Student: The target is Immunity protein 35 domain-containing protein, from Pseudomonadota.

Target sequence: MNVIDLWQAEQVAADYLANLGREIGMPLQLVKRRDLPYGWLFFYNSQAYLQNGEVGAMLAGNAPFVVDAIDGSLHILGTASPVDVYLREYETKRGYSKE

Starting binder: MKFKSPEDAAEAVLRELKKRFPDATFEGLDRERESFLEALERKLLEEAKTDEERKRAFEEIVRKIYENYLKLKQ

In silico complex, binder last:
Amino acid sequence: MNVIDLWQAEQVAADYLANLGREIGMPLQLVKRRDLPYGWLFFYNSQAYLQNGEVGAMLAGNAPFVVDAIDGSLHILGTASPVDVYLREYETKRGYSKE
Amino acid sequence: MKFKSPEDAAEAVLRELKKRFPDATFEGLDRERESFLEALERKLLEEAKTDEERKRAFEEIVRKIYENYLKLKQ
């Protein structure tokens, strides 16, 4: 039932970060990935911060995003709450909730 | 301006950001906590030799993080 696999999801994430990096004037890089039953959650920050320790390049408001394996769509979450709050909201919206 | 630990410095940075920019959200800074603490230790505890240098570095860090936040909100 999945439209995309992990390799394709990583390309979607990379393209998103390349576009965003051009918009804000700094290269961006993935930090980590969390696997989900329906896709992948990606975290990112600036390359200068992650590679060189440039604390002044650290991002705040860098919302993690989901790439959904079922339809290939990308969904930006939020930064005002723990990420699991946003994941539960997303799952409810998509009908992935167990309860 | 002095800090007892990298954790103390991190709390101070977050407190200042929330005070100066009450409409902004900085929760994401906790996701790379180890890297954040290491960078603050270097800039605020090791490289800054005087209280004046430390205050200047602290203010620059706060300003730059907020500027990056504004770029993401545009």
């Amino acid at each position: 039932m999945n439209v995309i696999d992990l390799w394709q999801a990583e390309q979607v994430a990379a393209d998103y970060l390349a576009n965003l990096g051009r918009e804000i004037g700094m290269p961006l890089q993935l930090v980590k990935r969390r696997d989900l039953p329906y896709g992948w959650l990606f975290f990112y920050n600036s390359q200068a911060y992650l590679q060189n320790g440039e604390v002044g390049a650290m991002l705040a408001g860098n919302a993690p995003f989901v790439v959904d394996a079922i339809d290939g769509s990308l969904h930006i979450l939020g930064t005002a709450s723990p990420v699991d709050v946003y994941l539960r909201e997303y799952e409810t919206k998509r009908g992935y909730s167990k309860e | 301006m002095k800090f007892k630990s990298p954790e103390d410095a991190a709390e101070a940075v977050l407190r200042e950001l929330k005070k100066r920019f009450p409409d902004a959200t900085f929760e994401g800074l906790d996701r790379e906590r180890e890297s954040f603490l290491e960078a603050l230790e270097r800039k605020l505890l090791e490289e800054a030799k005087t209280d004046e240098e430390r205050k200047r570095a602290f203010e620059e860090i706060v300003r730059k993080i907020y500027e990056n936040y504004l770029k993401l909100k545009q």

Tutor: Every structure and binding outcome here is predicted, not measured.

Student: How does the binder fare with R31V/E32Y/A39F?

Tutor: It ranks far lower, so the start remains the running best. Originally, binder R31 rests against target F43, binder E32 against target V31, and binder A39 against target V55. The variant cannot be placed reliably on the target. Phenylalanine may be too large for the space alanine occupies, but with three substitutions together, none can be singled out.

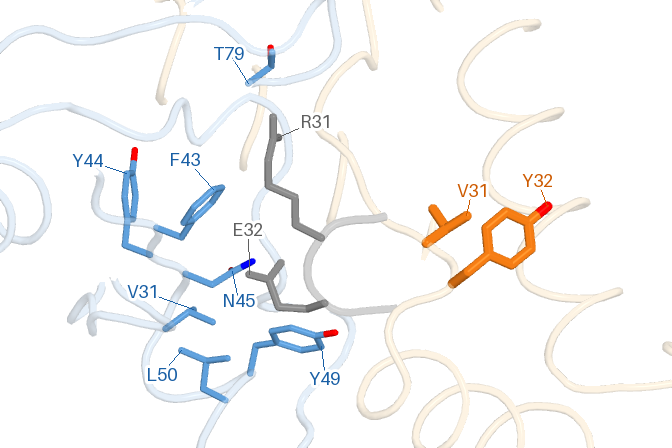
R31V/E32Y with the variant laid onto the earlier pose, showing old side chains in gray, new ones in orange, and target residues including V31, F43 and Y49 in blue. In every panel, a dashed line is a polar contact in that particular model; the text goes by what most predictions agree on, which may be fewer bonds.

Student: What about Y69V in the binder's fourth helix?

Tutor: That is a predicted loss, and tyrosine stays. Y69 lies against target loop residues A60 and G61, whereas the valine variant has no dependable binding pose. Such small residues leave the backbone exposed, and a broad ring probably covers it better than a short, branched side chain.

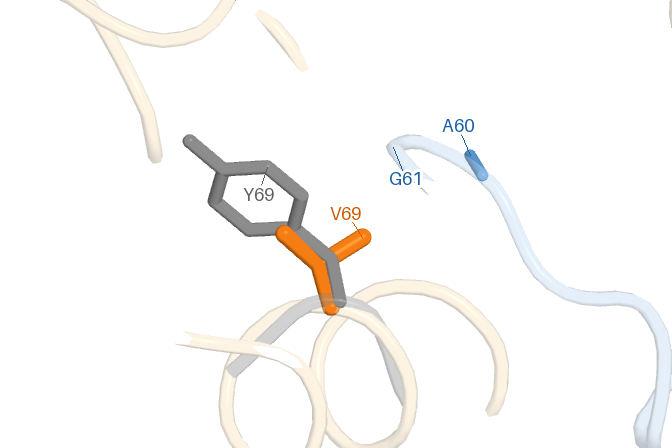
Y69V beside target A60 and G61.

Student: And A24V, in a binder loop?

Tutor: It ranks far higher and becomes the running best. Alanine has no consistent target contact, and valine only grazes target G61 and T79. More changes nearby: binder T25 meets target S81, binder E27 hydrogen-bonds to the backbone of target V83, and binder E32 bonds to target Y49, while binder F36 loses its backbone bond to that tyrosine. Valine restricts backbone motion, so it may settle the loop in a shape that suits its neighbours.

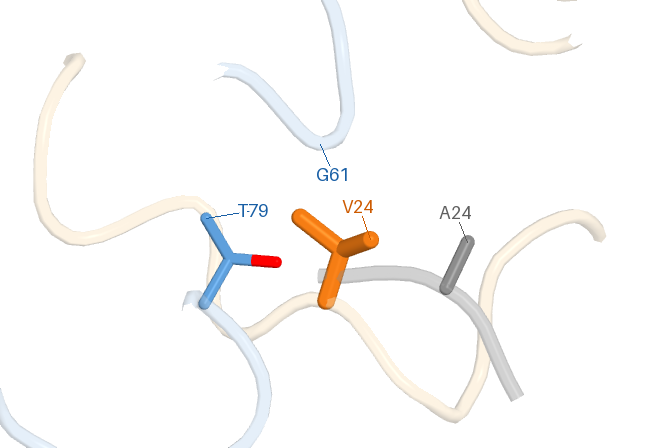
A24V near target G61 and T79, with the old binder laid onto the new pose.

Student: With A24V carried forward, what does K64H do?

Tutor: It underperforms by a wide margin in silico and is dropped. Lysine and histidine both press on target G56 from the binder's fourth helix. Histidine is shorter, stiffer and usually neutral, but the contacts do not explain the loss.

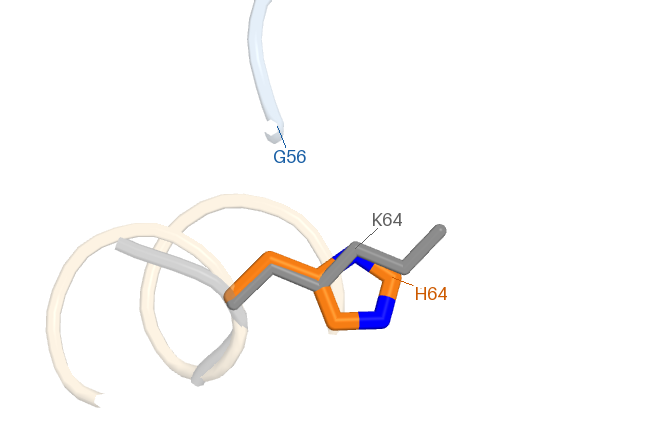
K64H next to target G56.

Student: How does R31L/E32Q/N68S compare?

Tutor: It ranks far worse than the running best. Beforehand, binder R31 touches target K32 and F43, and binder E32 hydrogen-bonds to target N45 and Y49. Binder N68 bonds to the backbone of target G56 and M58 while touching M26 and L59. Afterwards, no trustworthy pose emerges. Serine may be too short to replace an amide bridging two backbone sites, though the other substitutions could matter as much.

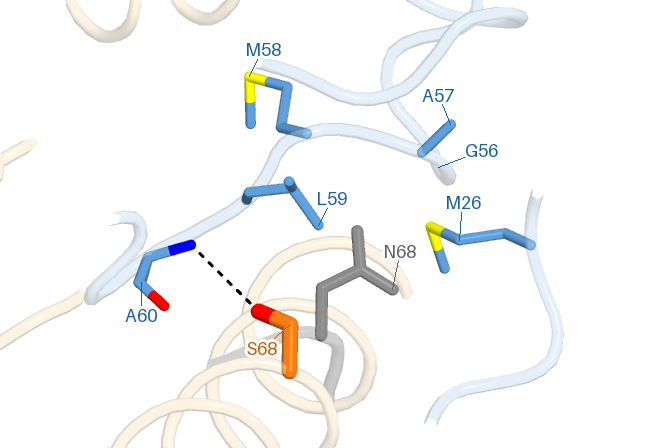
N68S among target M26, G56, M58 and L59.

Student: What happens with L17Q/K43N/L72Y?

Tutor: The predicted loss is large, and none is kept. Binder L17 and K43 only brush target M58 and V55, respectively, but binder L72 nestles among target L20, I24, L59 and N62. The variant's placement is uncertain. Tyrosine could crowd that mostly nonpolar patch, or glutamine could unsettle the binder's first helix; this variant cannot separate those possibilities.

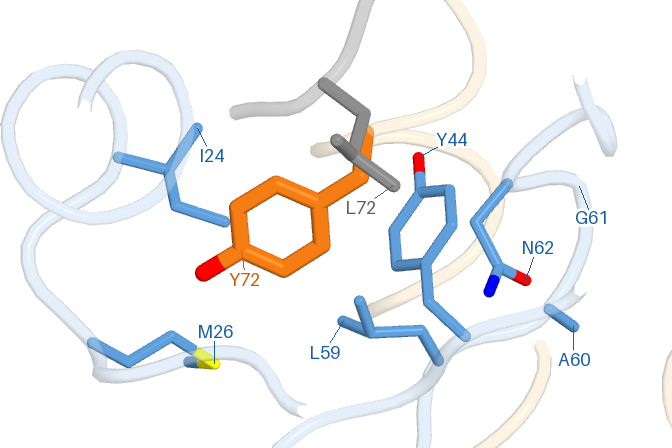
L72Y with target residues including I24, L59 and N62.

Student: And I61L, in the fourth helix?

Tutor: It ranks far lower, so isoleucine remains. Both side chains sit against target V55, and binder E27 even adds a contact with target P82, so the contacts offer no clear cause. The two isomers branch at different carbons, and perhaps the fit here depends on that shape.

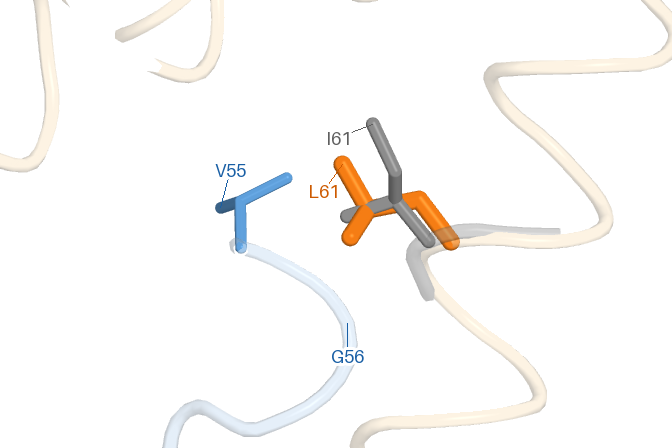
I61L beside target V55 and G56.

Student: What does K43L do in the third helix?

Tutor: It ranks worse and is set aside. Leucine, like lysine, only skims target V55, while neighbouring binder R42 loses its hydrogen bond to the backbone of target N52. The substitution seems to give up a charged, soluble side chain without burying much nonpolar surface in return.

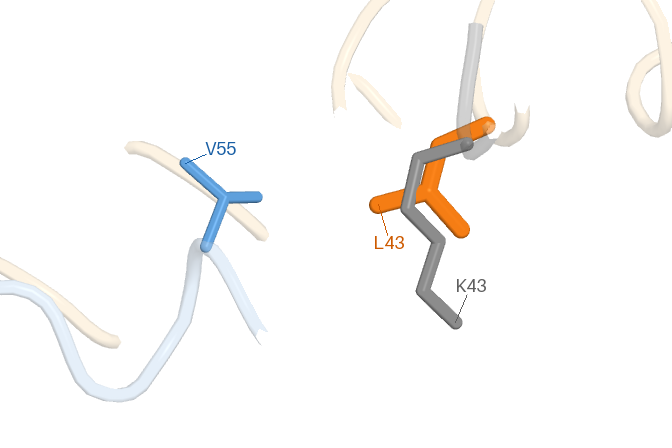
K43L near target V55.

Student: How about E27I in the second helix?

Tutor: It underperforms the running best in silico. Glutamate hydrogen-bonds to the backbone of target V83, whereas isoleucine leans on target F43 and V83. A carboxylate can accept a bond from a backbone NH and a hydrocarbon cannot, so the new packing apparently fails to make up for the polar contact.

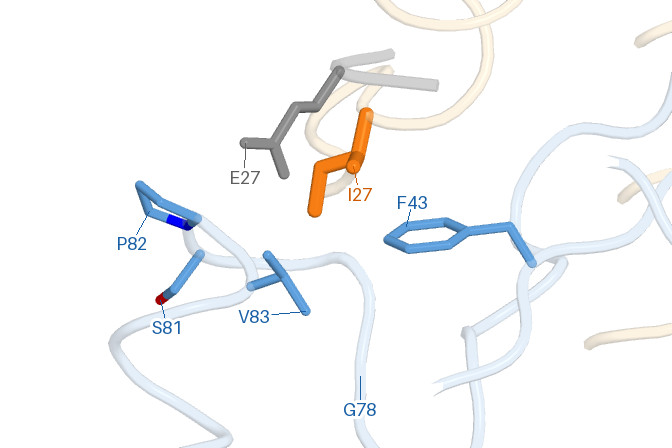
E27I with target residues including F43, P82 and V83.

Student: Where does V24L/E32H/F36Q land?

Tutor: It ranks far lower than the running best. Binder L24 only grazes target A60. Binder H32 keeps just faint contacts where glutamate bonded to target N45 and Y49. Binder Q36 retains target M58 and gains packing and a backbone bond with target Y49, but loses phenylalanine's contact with target V55. Elsewhere, binder F21 leaves target A60, and binder R42 loses its bond to target N52. Poorer nonpolar packing is a plausible cause, though no substitution is isolated.

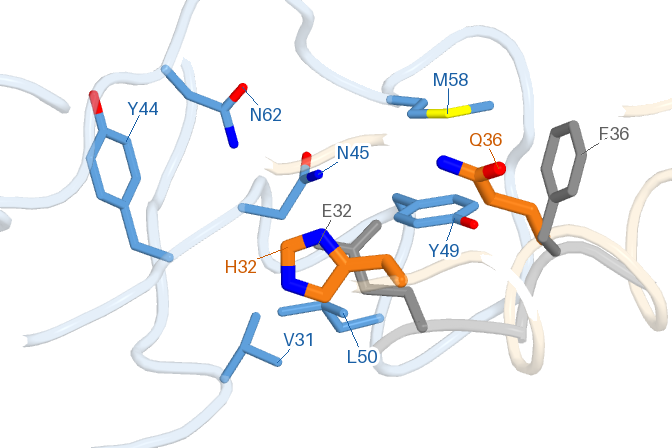
E32H/F36Q with target residues including N45, Y49, L50 and M58.

Student: What is the result of L29E, in the second helix?

Tutor: A large predicted loss, so leucine stays. L29 sits against target M58, while glutamate finds no lasting partner. Binder E32 gains a backbone bond to target Y49, but binder E27 loses its bond to target V83, and binder R31 leaves target K32 and F43. Burying a charge beside methionine is costly, which may displace this whole stretch of the binder.

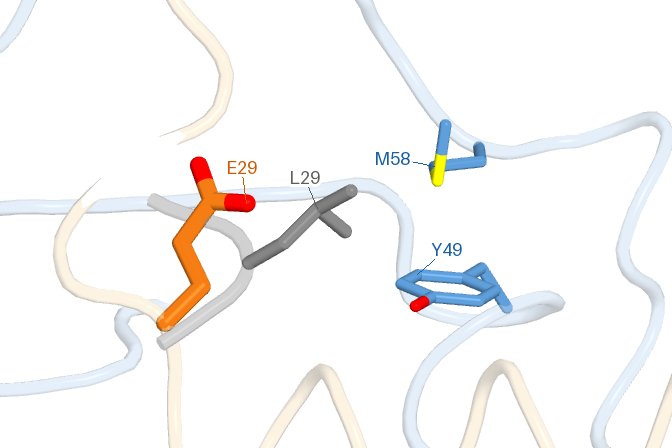
L29E near target Y49 and M58.

Student: And R42E, in the third helix?

Tutor: This variant ranks worse and is not kept. Arginine hydrogen-bonds to the backbone of target N52 and G53, whereas glutamate makes no persistent contact. Backbone carbonyl oxygens carry partial negative charge, so an acidic side chain is probably a poor neighbour for them.

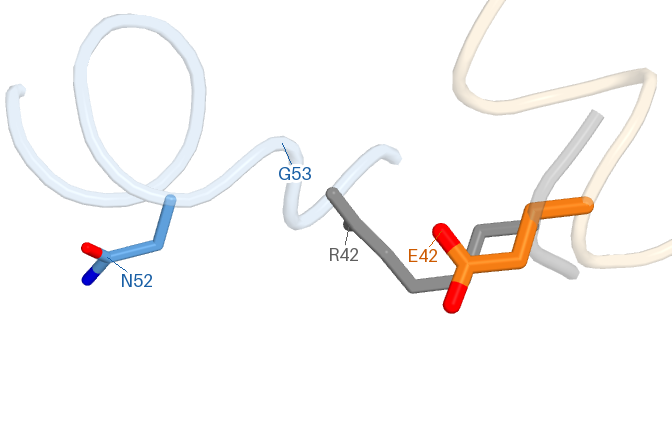
R42E beside target N52 and G53.

Student: What does F36L do in the same helix?

Tutor: It ranks lower, and phenylalanine remains. F36 spans target V55 and M58, while leucine meets target Y49 instead, and binder E32 loses its hydrogen bond to that tyrosine. Both replacements seen here lose target V55, which suggests that the ring supplies a reach and shape that being nonpolar does not guarantee.

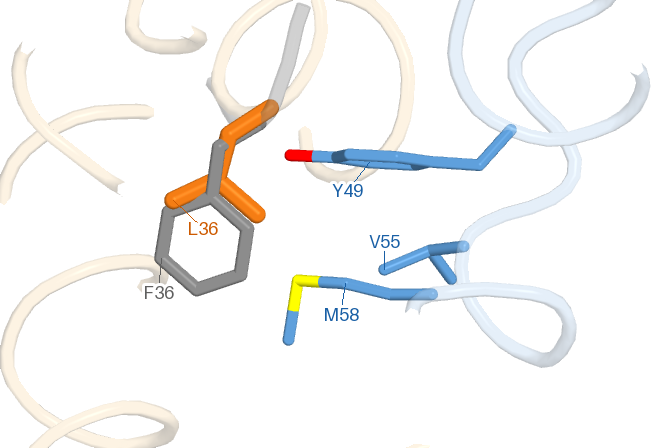
F36L among target Y49, V55 and M58.

Student: How does R42K fare?

Tutor: It ranks about level, so the running best keeps arginine. Lysine only brushes target N52, without arginine's backbone bonds, and binder E27 picks up target P82. Those bonds therefore look dispensable. Taken with R42E, this suggests that charge matters more here than the exact hydrogen bonding.

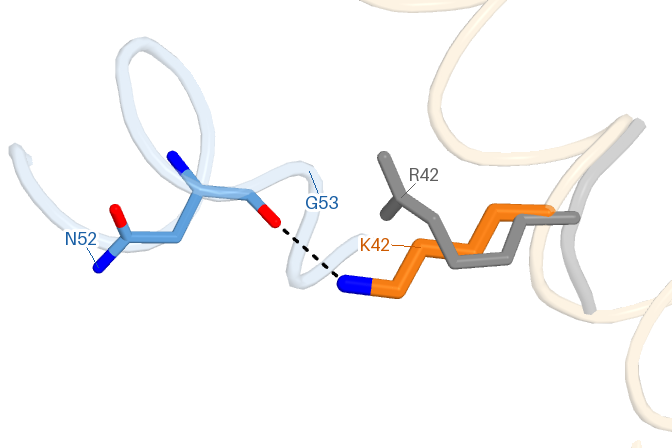
R42K beside target N52 and G53.

Student: What about F21M, in a binder loop?

Tutor: It outperforms the running best in silico and takes its place. Both residues rest on target A60. Binder E27 gains target P82, while binder E32 loses its bond to target Y49 and binder Y69 loses target G61. Flexible methionine may fit more easily than a rigid ring, but the contacts do not clearly account for the gain.

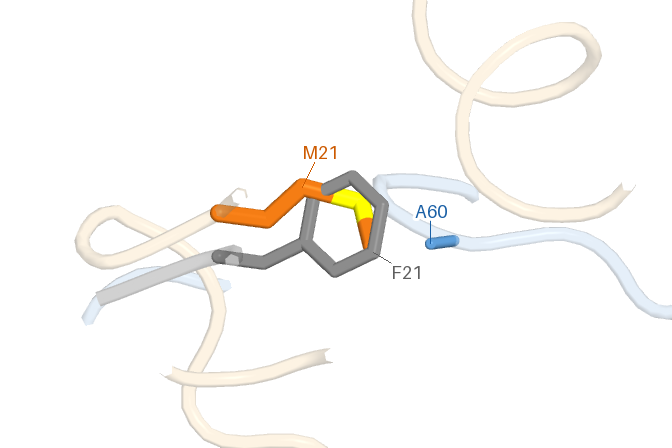
F21M next to target A60.

Student: With F21M and A24V in place, what does E11R/E32D/S35L do?

Tutor: It brings a predicted gain, and all three are kept. Binder position 11, in the first helix, has no stable target contact either way. Binder E32 bonded to target N45 and touched Y49 and L50, while the shorter D32 merely grazes target V31. Binder L35 now lies against target Y49 and L50, which serine hardly reached. Leucine suits both a helix and that nonpolar surface, so it is a plausible contributor, but the gain belongs to the combination.

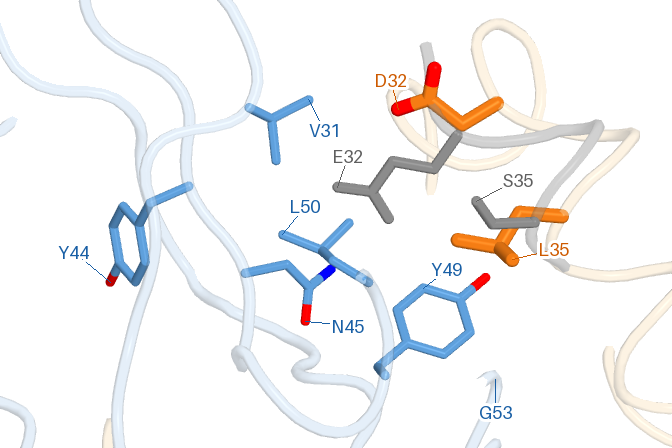
E32D/S35L with target residues including V31, N45, Y49 and L50.

Student: Which design ranks highest overall?

Tutor: The one carrying E11R/F21M/A24V/E32D/S35L. It ranks far better than the start, and its interface is predicted with confidence.

Final binder: MKFKSPEDAARAVLRELKKRMPDVTFEGLDRDRELFLEALERKLLEEAKTDEERKRAFEEIVRKIYENYLKLKQ

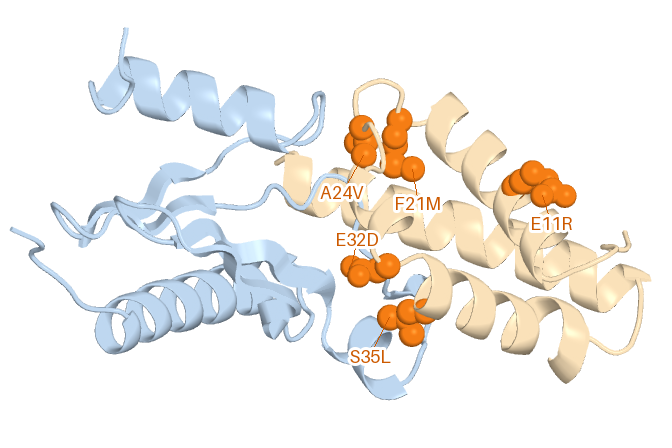
The whole final complex, with the target pale blue, the binder pale orange, and side chains that differ from the start as orange spheres.

Student: So what does this target want from a binder?

Tutor: The predictions favor closely fitted nonpolar side chains along the target stretch from V55 to A60. Binder F36, A39, L40 and I61 surround target V55; binder L29, F36 and I65 cover target M58; and binder M21, F26 and Y69 meet target A60. Beyond these, binder L72 fits against target L20, I24 and L59, and binder L35 against target Y49 and L50.

They also favor polar partners for exposed backbone: binder N68 for target G56 and M58, binder T25 for target T79, binder E27 for target V83, and arginine or lysine at binder 42 near target N52. In the binder, valine is preferred at 24 despite its light contact, as is lysine at 43 and 64.

The substitutions to avoid, by these predictions, put glutamate at binder 29 or 42, isoleucine at 27, or smaller aliphatic side chains in place of the rings at 36 and 69. Even leucine for isoleucine at 61 is strongly disfavored, so shape appears to matter as well as chemical class.